Tuning a nanobody against a cold-shock domain

The surface this binder covers is mostly a face of beta strands, where exposed aromatic side chains lie among acidic and basic ones. It belongs to a cold-shock domain (CSD) protein from Hyphomicrobiales. The binder is a nanobody of 116 residues that meets this face chiefly with its loops CDR1, CDR2 and CDR3.

Target sequence: MTVTGTVAWLDLTKQFGFVALSNGYGDAFLHMSVLKEAGYVWLPRGTKVRVRIEQERGKQRVAEVLEIDTSTARPGENEPIQRKPKT

Starting nanobody: EVQLQASGGGLVQAGGSLRLSCAASRSIFNLPFLGWYRQAPGKQRELVASIIEDDITNYPDSVKGRFAISRDNAENTVYLQMNSLKPEDTAVYYCNTVNRRGREFWGQGTQVTVSS

Numbering runs sequentially along each chain and follows no antibody scheme. All structures and effects on binding described here are computer predictions, not laboratory measurements.

At the start, CDR1 lies against the target's K14, F16, F18 and K59. CDR2 covers the target's F16, F29 and H31 and reaches K59 and R61, while CDR3 meets its W9, K14, F16, F18 and D27. Substitutions are always in the binder, and each candidate is made from the running best and compared with it.

The first candidate, F33W in CDR1, outperforms the starting design in silico. Phenylalanine rests against the target's K14 and F16, and tryptophan keeps the same partners. Its larger ring probably covers more of the lysine's hydrocarbon stem and the neighboring aromatic ring. F33W is carried forward.

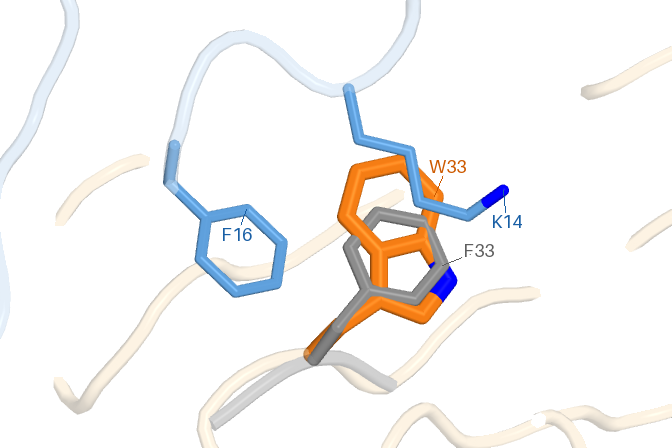
F33W beside the target's K14 and F16, with the old side chain gray, the new one orange and target residues blue. In every panel, a dashed line is a polar contact in that particular model; the discussion ignores those that don't recur across predictions.

W33F + R100T, in CDR1 and CDR3, scores far below the running best, and the model cannot place it reliably on the target. Before the change, binder R100 makes a backbone hydrogen bond to the target's W9, lies against F18 and forms a salt bridge with D27. Threonine is short and uncharged. Since W33F merely restores the starting residue, which did allow a settled complex, suspicion falls mainly on R100T.

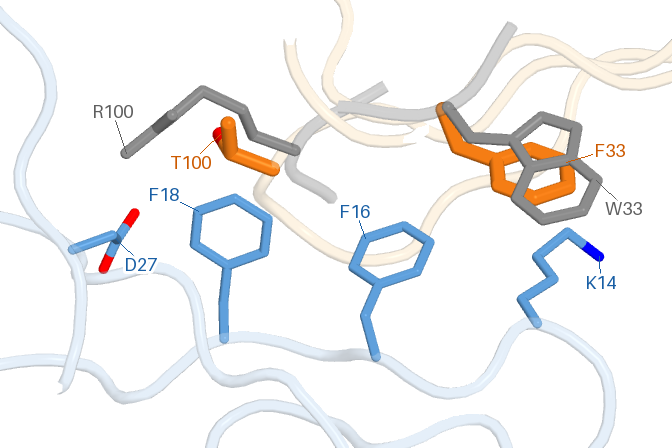
W33F + R100T with the target's K14, F16, F18 and D27.

T57L, in CDR2, is predicted to boost binding. Neither threonine nor leucine touches the target consistently. Nearby, binder E53 picks up a backbone hydrogen bond to the target's R61, as seen in the starting design, and binder I56 comes against the target's F29. The effect may be indirect, through the way the loop sits. The running best now carries F33W + T57L.

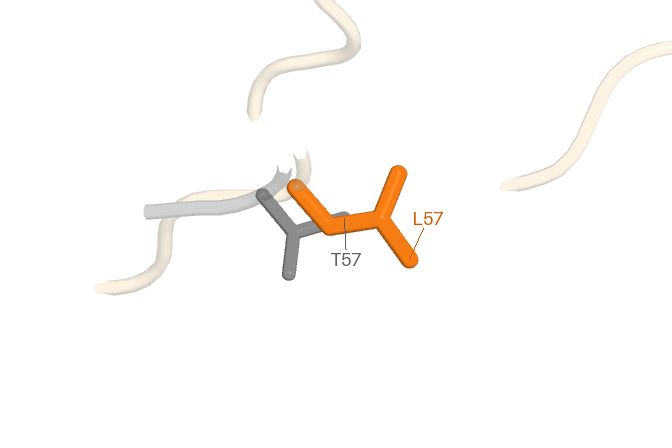
T57L, with no target residue near enough to be drawn.

P32L, in CDR1, is predicted to be strongly deleterious. Proline sits against the target's F16 and F18, whereas the leucine version finds no dependable position. Proline offers a compact nonpolar ring and restricts the backbone, and leucine may sacrifice both the fit and the loop shape.

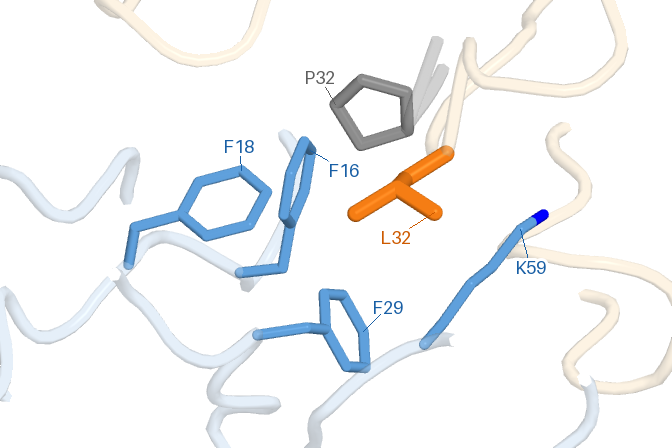
P32L with the target's F16, F18, F29 and K59.

R100V, in CDR3, underperforms by a wide margin in silico. Valine keeps the backbone hydrogen bond to the target's W9 and still touches F18, but the salt bridge to D27 disappears. The CDR2 contacts that came with T57L go too. A nonpolar contact is apparently a poor replacement for arginine's reach and positive charge.

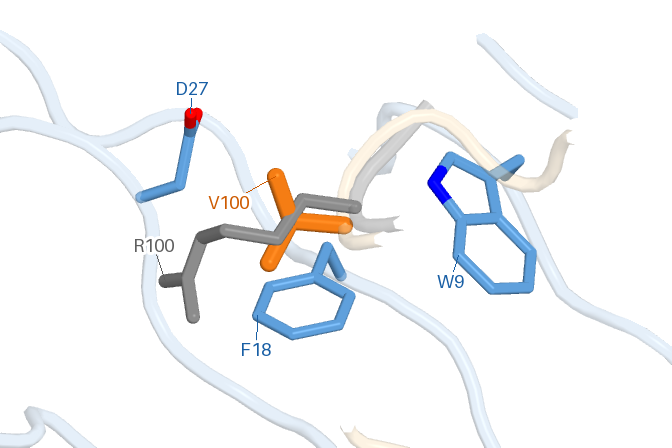
R100V with the target's W9, F18 and D27.

P32F + E53W, in CDR1 and CDR2, scores below the running best. Phenylalanine leaves the target's F16 and lies against F18, F29 and K59. Where glutamate touches the target's F29 and makes a backbone hydrogen bond to R61, tryptophan leans on F29, K59 and R61. Binder D55 loses its salt bridge to that arginine. The two large rings may compete for the same space, though their effects cannot be separated here.

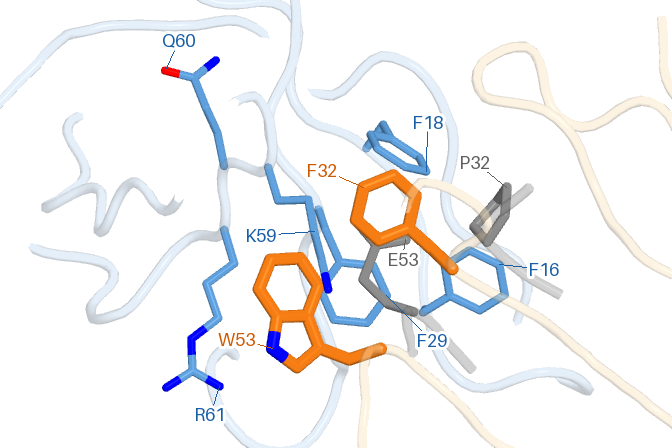
P32F + E53W with the target's F16, F18, F29, K59 and R61.

E53Y + I56T, both in CDR2, is predicted to diminish binding. Tyrosine lies against the target's F18, F29 and K59, and the backbone hydrogen bond shifts from R61 to K59. Threonine gives up isoleucine's hold on the target's F29 and H31. Binder I52 also leaves the target's F16, and binder D54 loses its salt bridge to K59. These losses plausibly outweigh the new contacts, but either substitution could be responsible.

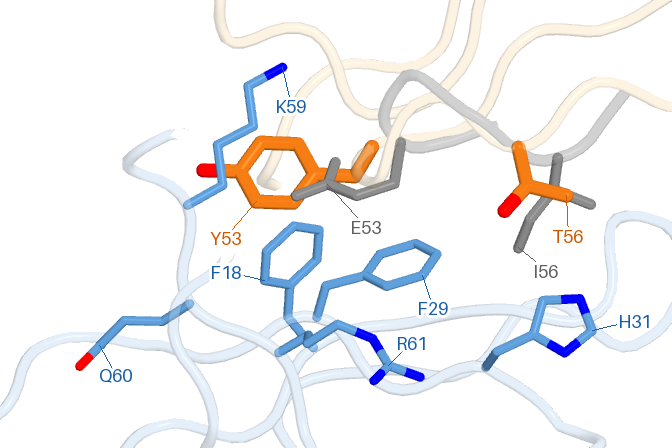
E53Y + I56T with the target's F18, F29, H31, K59 and R61.

With W33E + E53F, in CDR1 and CDR2, the candidate scores far below the running best. Glutamate at 33 still touches the target's K14 and F16 and adds a salt bridge to K14. Phenylalanine at 53 extends from the target's F29 to K59 and R61. Although both changed, a likely cost is the loss of the broad ring at 33: an exposed salt bridge competes with water and need not repay lost nonpolar cover.

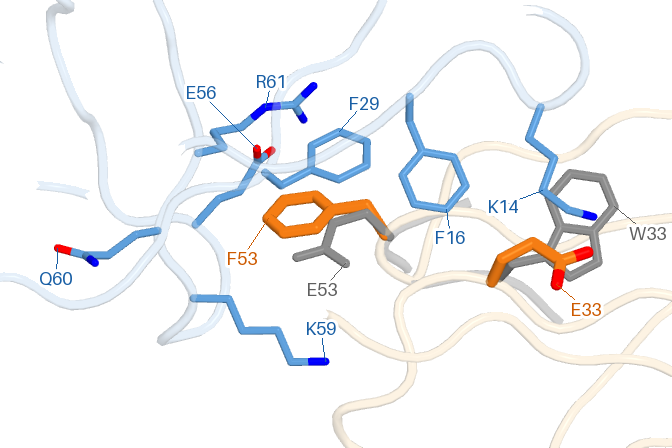
W33E + E53F with the target's K14, F16, F29, K59 and R61.

For I52F, in CDR2, the prediction is a steep drop in binding. Isoleucine fits against the target's F16 and F29, while phenylalanine leaves the model unsure where the binder belongs. Both are hydrophobic, so the difficulty is probably shape, with a rigid ring too wide for this spot.

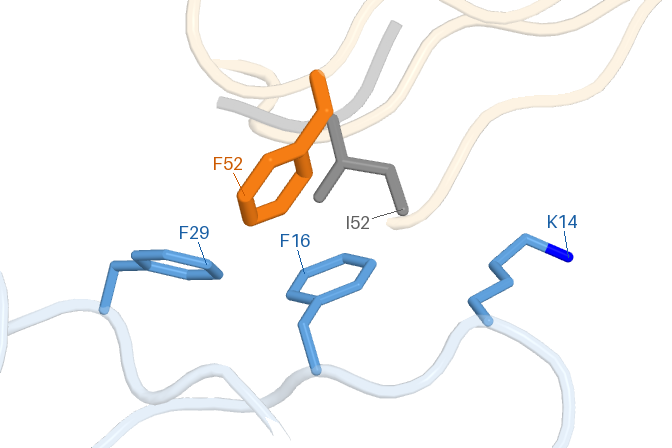
I52F with the target's K14, F16 and F29.

W33Y, in CDR1, is predicted to be neutral. Tyrosine rests on the target's K14 and F16 just as tryptophan does. Both extend further than phenylalanine and carry a polar group, which may suit a site that is part aromatic ring and part lysine. The running best keeps W33.

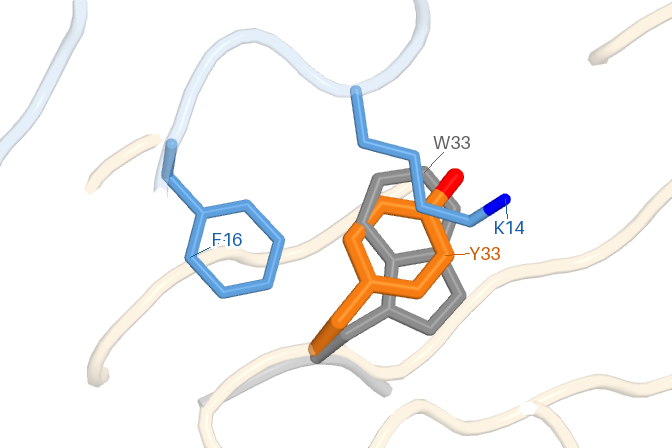
W33Y with the target's K14 and F16.

N99T + G102R, both in CDR3, outperforms the running best in silico. Position 99 only grazes the target's W9, before and after. Glycine 102 likewise skims W9, but arginine lies against W9 and D11 and forms a salt bridge with D11. Its flat, positive tip is well suited to a tryptophan next to an acid. Binder E53 loses its backbone hydrogen bond to the target's R61. Arginine is the more obvious source of the gain, but the pair is tested together, and both are carried forward.

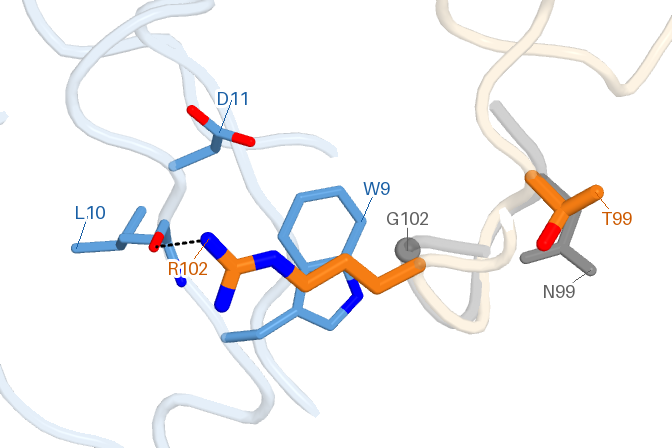
N99T + G102R with the target's W9, L10 and D11.

E53P + R102V, in CDR2 and CDR3, is predicted to be severely deleterious, and no trustworthy complex emerges. Proline replaces a glutamate that rests on the target's F29 and may distort CDR2. Valine cannot reproduce arginine's salt bridge to the target's D11 and has less surface to offer W9. Either change could account for the result.

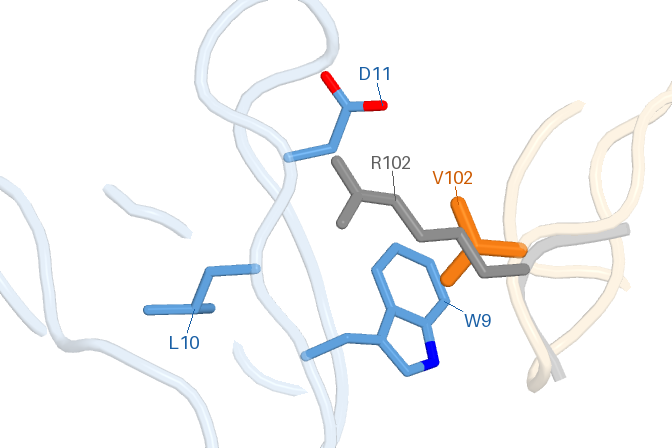
R102V, with the variant laid onto the earlier design's pose, beside the target's W9, L10 and D11.

R100Y, in CDR3, scores far below the running best. Tyrosine preserves the backbone hydrogen bond to the target's W9 and the contact with F18, but cannot form a salt bridge with D27. Binder E53 gains a salt bridge to the target's K59 and a contact with R61, without rescuing the candidate. Small and large neutral side chains now fare alike at 100, which points to the charge as the missing feature.

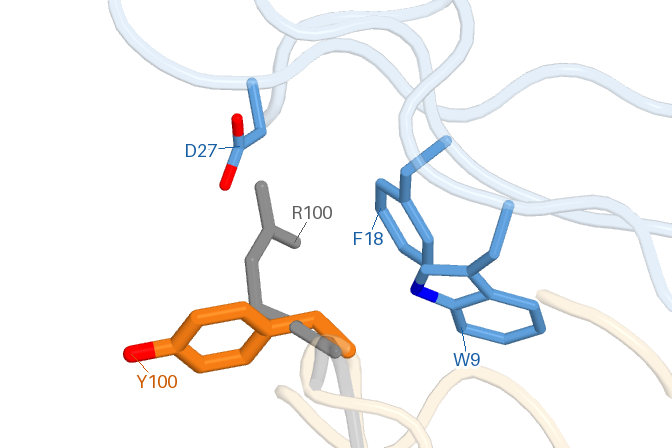
R100Y with the target's W9, F18 and D27.

I52K, in CDR2, underperforms in silico. Lysine keeps isoleucine's contacts with the target's F16 and F29, adds Q15 and H31, and hydrogen bonds to the backbone of K14. However, binder D54 loses its salt bridge to the target's K59, and binder I56 leaves the target's F29. A flexible chain may fit more easily than phenylalanine, yet it brings a charge among aromatic rings and seems to disturb its neighbors.

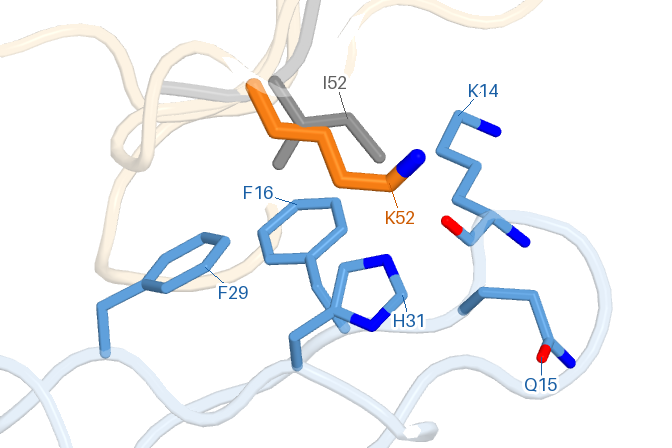
I52K with the target's K14, Q15, F16, F29 and H31.

E53W, in CDR2, scores about level with the running best. Glutamate touches the target's F29, and tryptophan adds F18 and K59, while binder I56 loses contact with the target's F29. The gain and loss may cancel, and E53 stays. This tolerance suggests that P32F was the costlier half of P32F + E53W, although the background has changed since then.

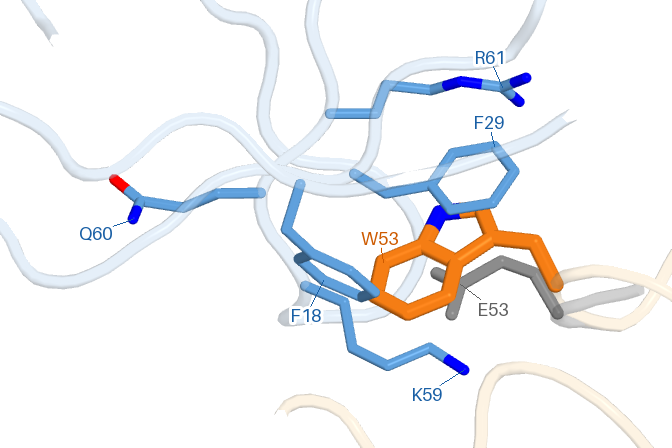
E53W with the target's F18, F29, K59 and R61.

T99Q, in CDR3, is predicted to diminish binding sharply. Like threonine, glutamine hardly meets the target's W9, so its own contacts do not explain the drop. Binder R102 no longer lies closely against the target's D11, a hint that position 99 helps set the shape of the loop.

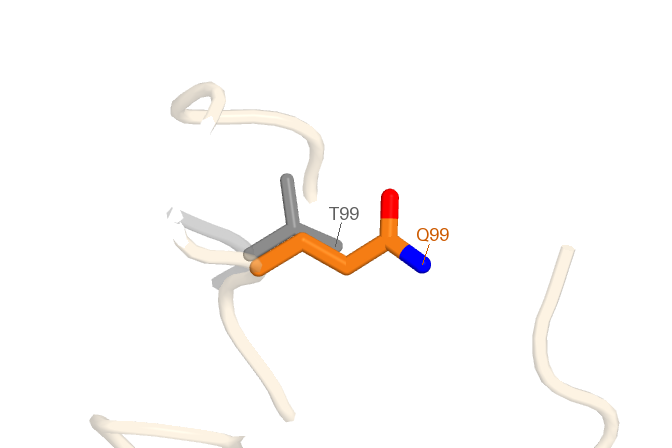
T99Q, with no target residue within drawing range.

W33Q, in CDR1, underperforms heavily in silico. Glutamine still touches the target's F16 but loses tryptophan's contact with K14. Together with the tyrosine and glutamate candidates, this suggests that a polar group is acceptable here only as part of a broad aromatic side chain.

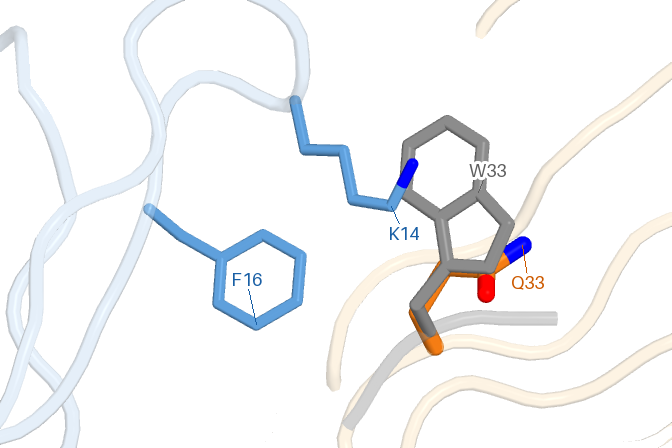
W33Q with the target's K14 and F16.

P32I + E53L, in CDR1 and CDR2, is predicted to be highly deleterious. Isoleucine keeps proline's contacts with the target's F16 and F18 and adds F29. Leucine spreads from the target's F29 to K59 and R61. Elsewhere, binder D54 loses its salt bridge to the target's K59, and binder R102 eases away from D11. The substitutions are not separated, but every candidate so far that gives up P32 scores lower, consistent with a role in shaping CDR1.

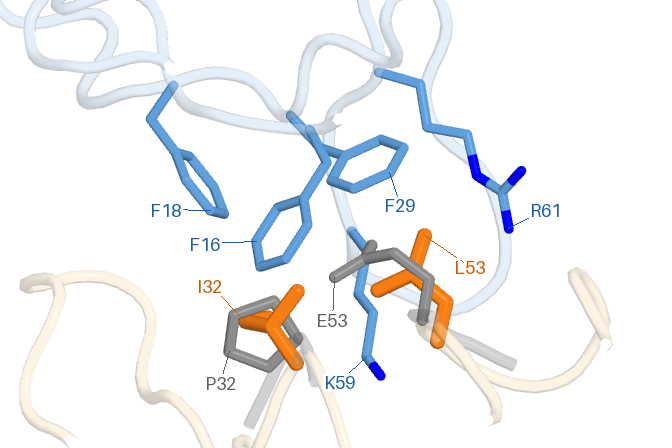
P32I + E53L with the target's F16, F18, F29, K59 and R61.

R102T, in CDR3, scores far below the running best. Threonine still touches the target's W9 but loses both the close contact and the salt bridge with D11. This single substitution shows that the prediction depends heavily on arginine here, probably through its pairing with that acid.

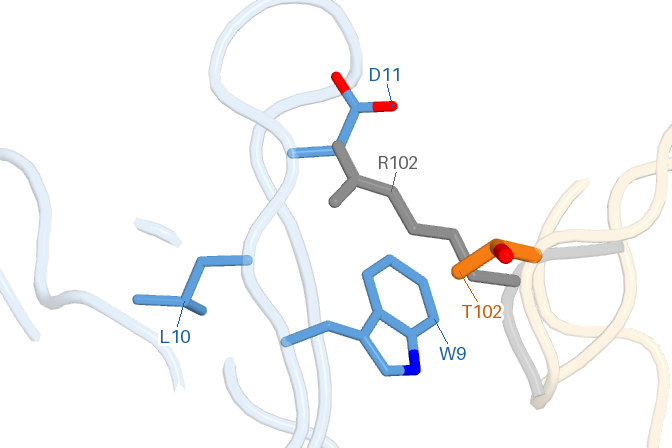
R102T with the target's W9, L10 and D11.

The best design overall is F33W + T57L + N99T + G102R. It scores far above the starting nanobody in silico, and its modelled interface is moderately confident.

Final nanobody: EVQLQASGGGLVQAGGSLRLSCAASRSIFNLPWLGWYRQAPGKQRELVASIIEDDILNYPDSVKGRFAISRDNAENTVYLQMNSLKPEDTAVYYCNTVTRRRREFWGQGTQVTVSS

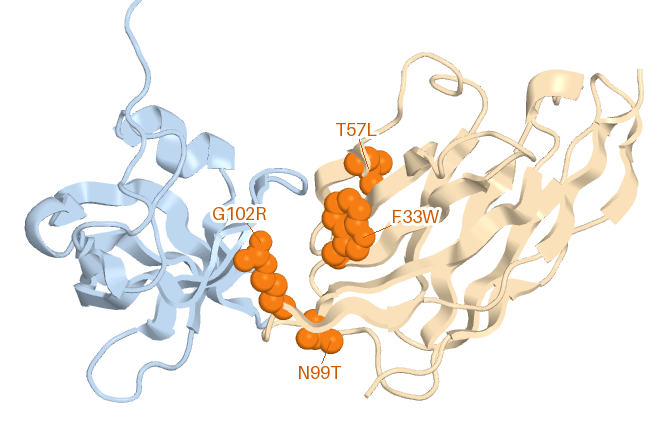
The whole final complex, with the target pale blue, the binder pale orange and side chains that differ from the start as orange spheres.

For this target, the predictions favor well-fitted nonpolar side chains over the aromatic patch and complementary charges around it. In CDR1, they favor proline at 32 against the target's F16 and F18, and tryptophan or tyrosine at 33 over K14 and F16. In CDR2, they favor isoleucine at 52 against the target's F16 and F29 and, less certainly, isoleucine at 56 against F29 and H31. Position 53 accepts either glutamate or tryptophan.

In CDR3, the predictions favor arginines at 100 and 102, paired with the target's D27 and D11 on a surface that also includes W9 and F18. Binder D54 and E104 form salt bridges to the target's K59 and K14, though neither is tested by substitution. Leucine at 57 and threonine at 99 are worth keeping despite little or no direct contact.

The changes to avoid, by these predictions, are neutral replacements for either arginine, loss of the proline at 32 or the aromatic ring at 33, phenylalanine or lysine at 52, and glutamine at 99. Extra contacts at one position are no guarantee of better predicted binding, especially when neighboring residues lose theirs.